The target is bacterial large ribosomal subunit protein uL22.

Target sequence: MMIVKAEGKFLRITPPKVRQVMDLIRNKDVIEAEAILLNLNKRSKEYLIKILQSAISNAKIKGFNPEQLYISKIICNVGPAWKRFKAAAFGRAAPIKKRTAHIRIELDLKTH

Starting antibody Fv, numbered sequentially along each chain: VH: QVQLQESGPGLVKPSETLSLTCTVSGFSSSLALWHWVRQAPGKGLEWLGVILLDGRTYYNTPFTSRLTISVDTSKNQFSLKLSSVTAADTAVYYCARLHKSYFEHWGQGTLVTVSS VL: EIVLTQSPDFQSVTPKEKVTITCRASQSVYNSLHWYQQKPDQSPKLLIKHASTLASGIPSRFSGSGSGTDFTLTINSLEAEDAATYYCQQGLYLLATFGQGTKLEIK

Co-folded model of the target and the binder:
């Protein structure tokens, strides 16, 4: 069980790309995880920073400080994909997929 | 405005179970963290355990086999049971509320003496 | 487990003097270190939270400092009612730990 959670849905990023960053912060203290994310030079971090900061704000409302917390669960699920078309050789349209992801971060208390 | 009050028998025989209740009044948060702390005569503060409103409990290592903390949300009460007591369990027992990592509210404490 | 070691265990002090009490943690607790005052036959009372922030209603003669592993509680001009036992507590982990206590006595 967790104290708080936050989610981002329909994010325009592929699950494999975001999972690389998620692995860096899984089970980390919240303070450490935020520092890791802020120092990354990857676009995918911005989604995770926003979700983590939302979870921290939810925790503060419930009377907890970030120092008390760690990332107990972080999940990325495949979201719906949208079809788009781009111009291709010989006057044809080529299909492309715009994949999405759903990400959830759960925070819990550090015990010992 | 939050007030905590411990209650229960002040004398318990060796090998029996010590049972205390903490009654909360004045204000109740849905996610409050409720702790038990004890203090043997002339000694320091000893943390015993905590119960969260979702029912999870965490106990100090020496007490994991003997301690049970429970909550009755309909009565704004939480309880302590300590089994197989000895004279070493003689202490003042406090209930306390944790807020942002510190104990903001304490009960008055109740002395429990373990004696034949 | 985080062990908190206070120093001194006991101090006898003249009124109006400055008093310092230390608390050393066995590992960093950042600023999650809190101080309590306990007078005889009373419950502990929150004195300082997060190393240096006075709790509500605490006189300004009390102050706290430190971070990481080394923390200090200071009473600038001791009053007679400050005779008590003082405890530090770490709040980094849910399983709280307390220092062994420092007893102040007035000469």
């Amino acid at each position: 069980m967790m104290i708080v959670k936050a989610e981002g849905k329909f994010l325009r990023i592929t699950p494999p790309k975001v999972r690389q960053v998620m692995d860096l912060i899984r089970n980390k203290d919240v303070i450490e995880a935020e520092a890791i994310l802020l120092n990354l030079n990857k676009r995918s971090k911005e989604y995770l920073i926003k979700i983590l900061q939302s979870a921290i704000s939810n925790a503060k409302i419930k009377g907890f400080n970030p120092e008390q917390l760690y990332i107990s669960k972080i999940i990325c699920n495949v979201g719906p994909a949208w079809k788009r078309f781009k111009a291709a050789a010989f006057g044809r349209a080529a299909p492309i997929k715009k994949r999405t992801a759903h990400i959830r971060i759960e925070l819990d208390l550090k015990t010992h | 405005q939050v007030q905590l009050q411990e209650s229960g028998p002040g004398l318990v025989k060796p090998s029996e179970t010590l049972s205390l209740t903490c009654t909360v009044s004045g204000f109740s948060s849905s996610l409050a963290l409720w702790h038990w702390v004890r203090q043997a005569p002339g000694k320091g503060l000893e943390w015993l355990g905590v119960i969260l409103l979702d029912g999870r409990t965490y106990y100090n290592t020496p007490f994991t086999s003997r301690l049970t903390i429970s909550v009755d949300t309909s009565k704004n009460q939480f309880s302590l049971k300590l089994s197989s007591v000895t004279a070493a369990d003689t202490a003042v027992y406090y209930c306390a509320r944790l807020h942002k990592s510190y104990f903001e509210h304490w009960g008055q404490g109740t002395l429990v003496t373990v004696s034949s | 487990e985080i062990v908190l070691t206070q120093s001194p265990d006991f101090q006898s002090v003249t009124p109006k003097e400055k008093v310092t009490i230390t608390c050393r943690a066995s590992q960093s607790v950042y600023n999650s270190l809190h101080w309590y005052q306990q007078k005889p036959d009373q419950s502990p009372k929150l004195l300082i939270k997060h190393a240096s922030t006075l709790a509500s209603g605490i006189p300004s003669r009390f102050s706290g400092s430190g971070s990481g592993t080394d923390f200090t509680l200071t009473i600038n001009s001791l009053e007679a009612e400050d005779a008590a036992t003082y405890y530090c507590q770490q709040g980094l982990y849910l399983l709280a730990t307390f220092g062994q206590g420092t007893k102040l006595e007035i000469k």

All structures and outcomes here come from computational prediction, with no measurement of binding.

## Light Y93->Q

What happens with light Y93->Q, in CDR-L3? The change is expected to hurt and is dropped. Tyrosine lies against target K110, T111 and H112, whereas the glutamine variant cannot be placed reliably on the target. The broad ring probably supports this loop better than a slim amide can.

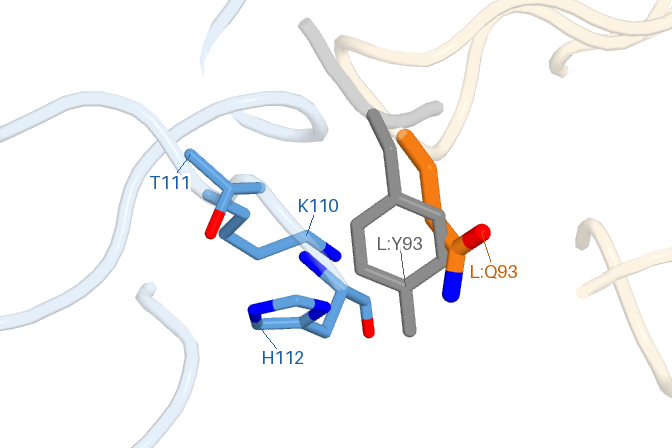
Light Y93->Q, with the old side chain gray, the new one orange, and target K110, T111 and H112 blue. In every panel, a dashed line is a polar contact in that particular model; the discussion ignores those that don't recur across predictions.

## Heavy K100->L

How does heavy K100->L, in CDR-H3, fare? It is expected to help, giving the best design so far. The backbone hydrogen bond and packing with target G63 remain, while contact shifts from target N65 to F64. Light S32 also gains a backbone hydrogen bond to target E67. An uncharged side chain of moderate size may suit the surface beside F64.

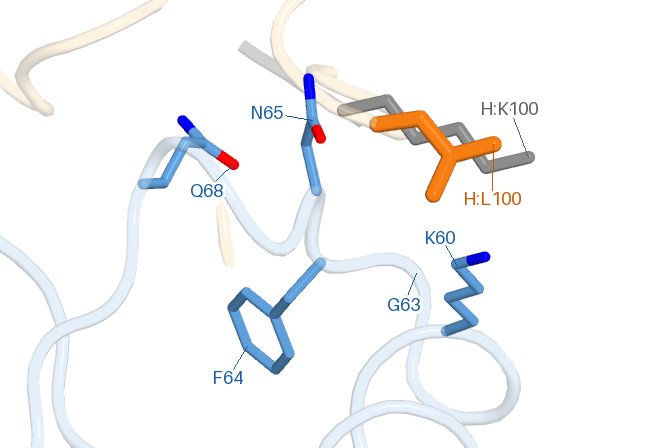
Heavy K100->L beside target G63, F64 and N65.

## Light Y30->L, G91->E and L95->I

What if light Y30->L in CDR-L1 comes with light G91->E and L95->I in CDR-L3? Together they are expected to hurt badly, and none is kept. Beforehand, light Y30 touches target I31, and the backbones of light G91 and L95 hydrogen-bond to target Q68 and T111, respectively. The variant has no dependable modelled arrangement, and no single change can be blamed.

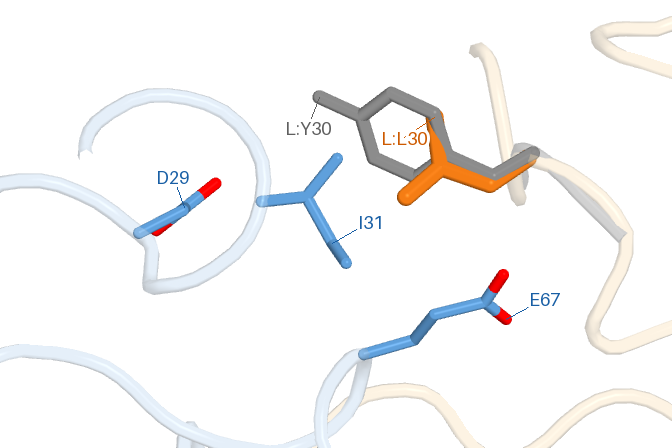
Light Y30->L, overlaid on the earlier design's pose, near target D29, I31 and E67.

## Heavy L100->Y

How does CDR-H3 take heavy L100->Y? This is expected to hurt, so leucine stays. Leucine bonds through its backbone to target G63 and rests against G63 and F64, but with tyrosine the antibody's placement becomes uncertain. The ring may be too bulky here.

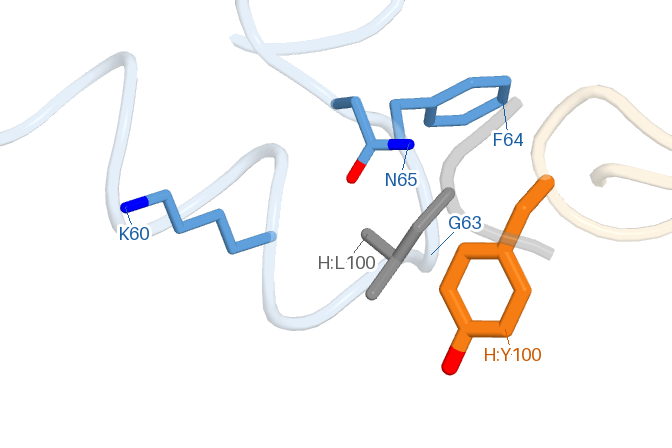
Heavy L100->Y near target K60, G63, F64 and N65.

## Light N31->S

What does light N31->S do in CDR-L1? It is expected to help and is carried forward. Serine keeps the backbone hydrogen bond to target E67 and also bonds to it through its side chain. A short hydroxyl is a natural partner for a carboxylate, though that bond need not be the cause: removing asparagine may matter too.

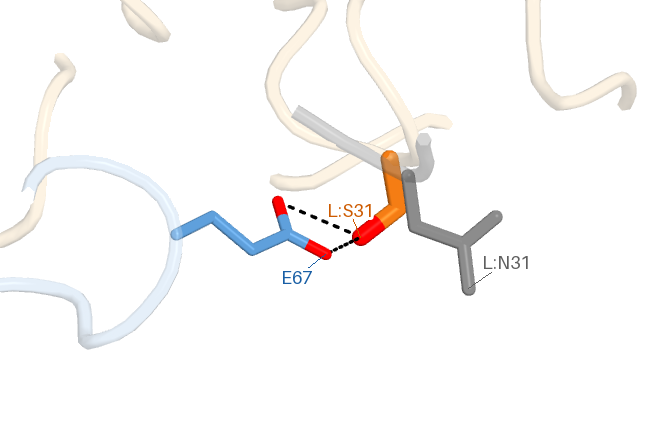
Light N31->S next to target E67.

## Heavy S101->T

What follows from heavy S101->T, in CDR-H3? The change is expected to hurt severely, and serine is retained. Serine sits against target Q68, while the threonine variant yields no trustworthy complex. Threonine adds only a methyl group, which suggests little room for branching at this position.

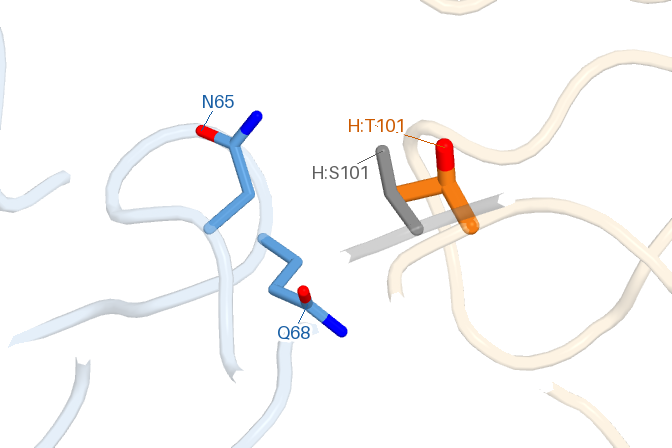
Heavy S101->T with target N65 and Q68.

## Light Y30->R

Does light Y30->R, in CDR-L1, help or hurt? It is expected to help and joins the best design so far. Tyrosine at this stage leans on target E67. Arginine keeps that contact, reaches target I31 and forms a salt bridge with target D29. This pairing probably outweighs the cost of approaching the positive charge of target K110.

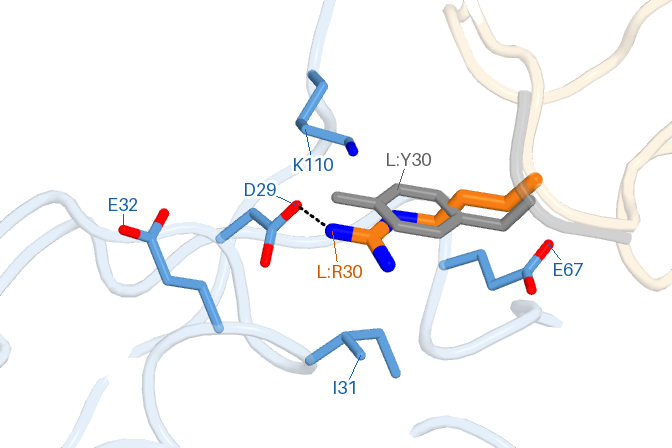
Light Y30->R among target D29, I31, E67 and K110.

## Light Y93->R

How does light Y93->R play out in CDR-L3? It is expected to hurt greatly and is discarded. Arginine still touches target K110 and H112 and bonds to the H112 backbone, but it loses target T111 and brings like charge near K110. Elsewhere, hydrogen bonds around target N65 rearrange, and light S31 loses its backbone bond to target E67. The new polar contacts apparently cannot replace the ring's packing.

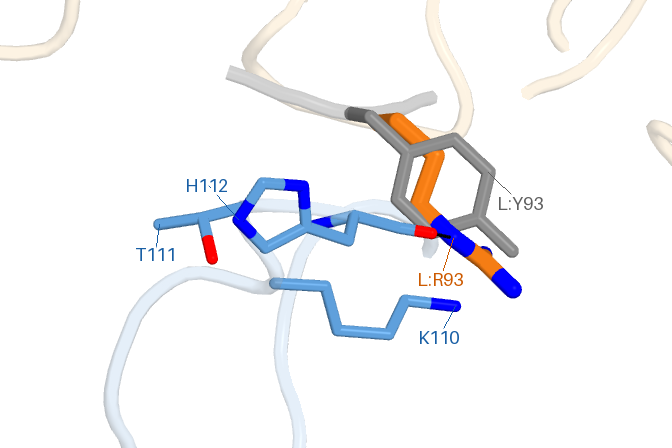
Light Y93->R beside target K110, T111 and H112.

## Light L95->P

What is the effect of light L95->P, in CDR-L3? Proline is expected to hurt considerably, so leucine remains. Leucine lies against target T111 and pairs with it backbone to backbone, whereas proline only grazes target H112. Light Q27 and L94 gain bonds to H112, but light S31 loses its bonds to target E67. Proline has no backbone NH and restricts loop shape, either of which could break the T111 pairing.

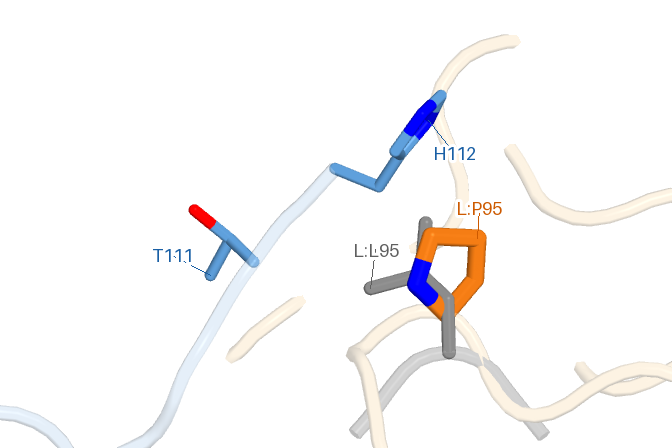
Light L95->P with target T111 and H112.

## Light S31->K

What about light S31->K, in CDR-L1? It is expected to make little difference, and serine stays. The backbone bond to target E67 survives, while the side-chain bond disappears, as does light L95's packing against target T111. The contacts do not explain why these losses are tolerated, but the hydroxyl appears dispensable.

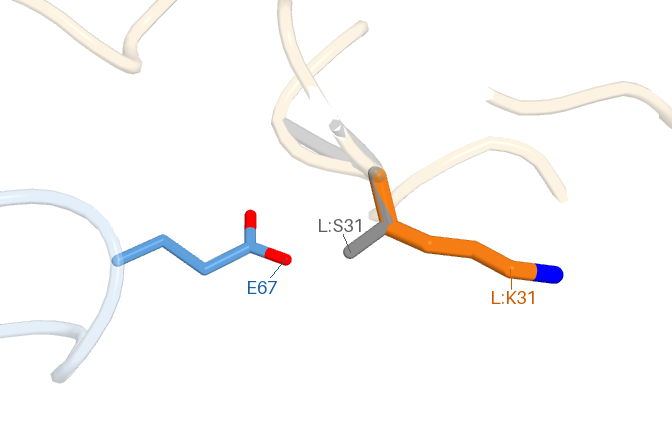
Light S31->K next to target E67.

## Light G91->S

How does CDR-L3 respond to light G91->S? The change is expected to hurt and is left behind. Glycine only brushes target Q68, and serine gains a backbone hydrogen bond to it. However, light S31 and S32 lose hydrogen bonds to target E67, suggesting that even a small side chain here disturbs the neighbouring loop's fit.

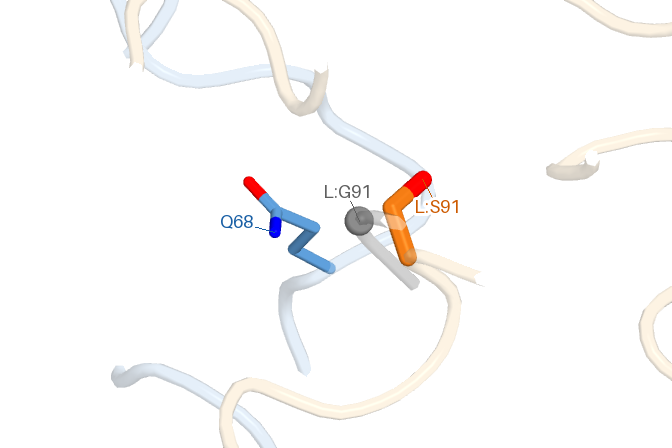
Light G91->S beside target Q68.

## Light Y93->N

Where does light Y93->N, in CDR-L3, lead? It is expected to hurt a great deal, so tyrosine stays. Asparagine holds on to target K110 but gives up T111 and H112. Heavy L100 and S101 gain bonds to target N65, while the light chain loses contacts with N65 and E67. Asparagine seems too small to cover the surface that tyrosine spans.

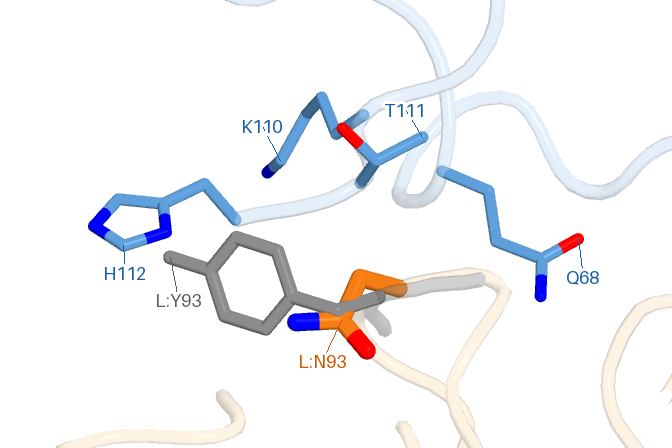
Light Y93->N near target K110, T111 and H112.

## Heavy H99->F and L100->Q, light L92->Y

What comes of heavy H99->F and L100->Q in CDR-H3, together with light L92->Y in CDR-L3? The combination is expected to help and becomes the best design so far. Heavy F99 settles against target G63, which histidine scarcely reaches. Heavy Q100 preserves leucine's backbone bond to G63 and its packing against target G63 and F64.

Light Y92 gives up leucine's contact with target E67, stays against target K110, and adds hydrogen bonds to target D29 and K110. Light R30 also no longer sits close to K110's charge. These gains are plausible contributors, but no change can be credited alone.

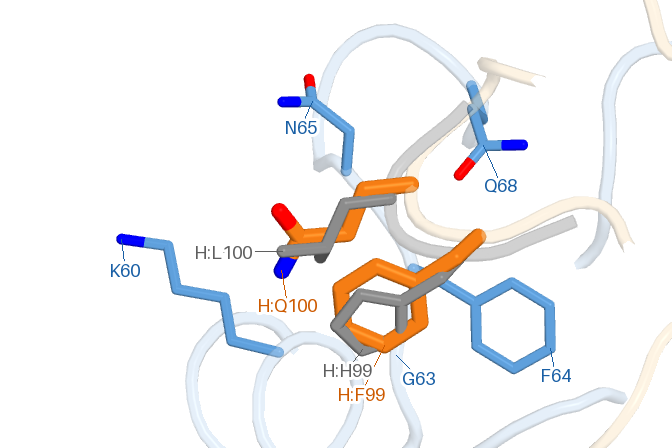
Heavy L100->Q and H99->F near target G63, F64 and N65.

## Heavy Q100->K, light S31->N and Y93->K

How do heavy Q100->K (CDR-H3), light S31->N (CDR-L1) and light Y93->K (CDR-L3) fare together? They are expected to hurt and are set aside. Heavy K100 keeps glutamine's contacts with target G63 and F64. Light N31 lacks serine's side-chain bond to target E67, and light K93 trades packing against target T111 for a bond to the H112 backbone. The light-chain losses may be responsible, though this variant cannot separate the effects.

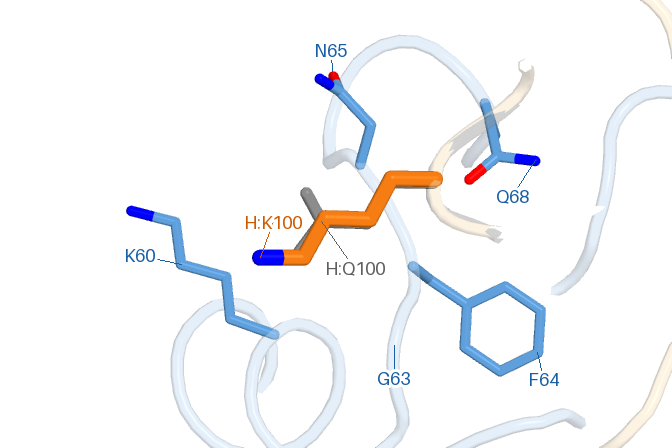
Heavy Q100->K beside target G63, F64 and N65.

## Light L95->P in a new background

What does light L95->P do now that CDR-L3 carries Y92? It is again expected to hurt and is not adopted. Leucine's backbone bond and packing with target T111 vanish, and proline finds no lasting contact. Light H50 gains a bond to target N65 and light Y92 touches target E67, apparently without making up the loss.

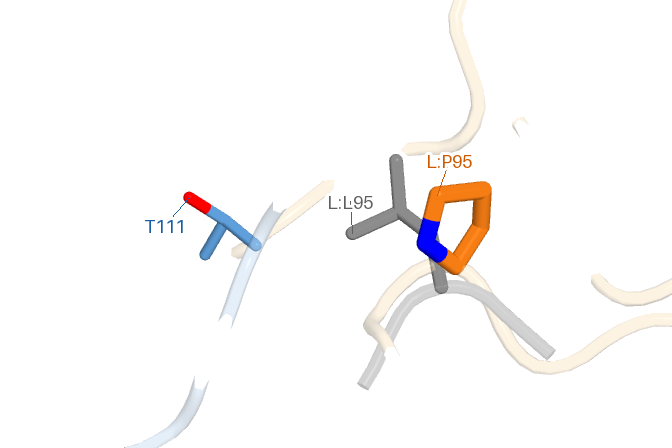
Light L95->P next to target T111.

## Light Y93->R in a new background

And how does light Y93->R fare in this CDR-L3? It is expected to hurt, so tyrosine is kept. Arginine touches target K110 and H112 and bonds to the H112 backbone, but again misses target T111. CDR-H3 gains contacts with target N65, while heavy L52 leaves target L109. The recurring loss of T111 suggests that the ring's coverage matters.

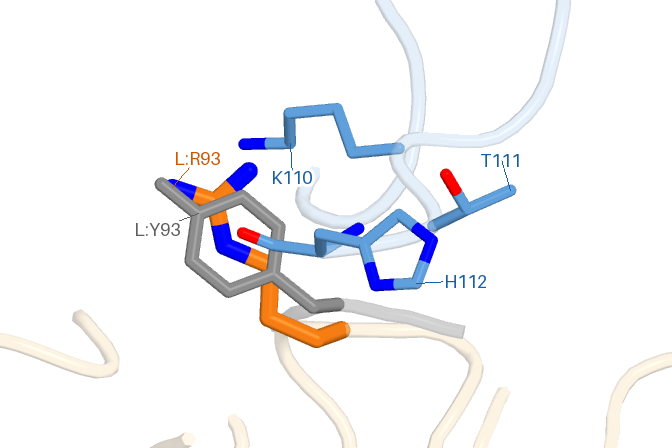
Light Y93->R with target K110, T111 and H112.

## The resulting design

The best design overall carries heavy H99->F and K100->Q with light Y30->R, N31->S and L92->Y. Relative to the start, these changes together are expected to help greatly.

Its sequence: VH: QVQLQESGPGLVKPSETLSLTCTVSGFSSSLALWHWVRQAPGKGLEWLGVILLDGRTYYNTPFTSRLTISVDTSKNQFSLKLSSVTAADTAVYYCARLFQSYFEHWGQGTLVTVSS VL: EIVLTQSPDFQSVTPKEKVTITCRASQSVRSSLHWYQQKPDQSPKLLIKHASTLASGIPSRFSGSGSGTDFTLTINSLEAEDAATYYCQQGYYLLATFGQGTKLEIK

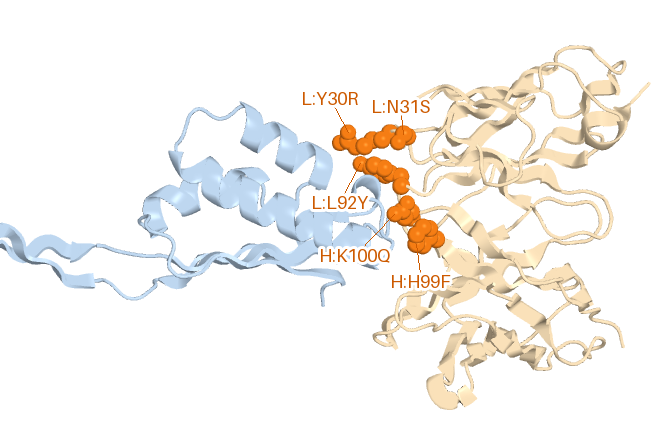
The whole final complex, with the target pale blue, the antibody pale orange, and side chains that differ from the start as orange spheres.

## What this target wants

Along target L109 to H112, the predictions favor tyrosine at light 93 and leucines at light 94 and 95, whose backbones pair with the target's. Nearby, heavy L52 and Y58 add packing and heavy R56 forms a salt bridge with target D108, though no variant tests them.

Around target D29 and E67, they favor arginine at light 30 and serine at light 31, where lysine does about as well. Beside target G63 and F64, they favor a medium-sized, uncharged residue at heavy 100. Glutamine there, phenylalanine at heavy 99 and tyrosine at light 92 are supported only as a set.

Near target Q68, the smaller residues fare better: glycine at light 91 and serine at heavy 101. The predictions argue against enlarging either, putting tyrosine at heavy 100 or proline at light 95, or exchanging the ring of light Y93 for an amide or a positive charge.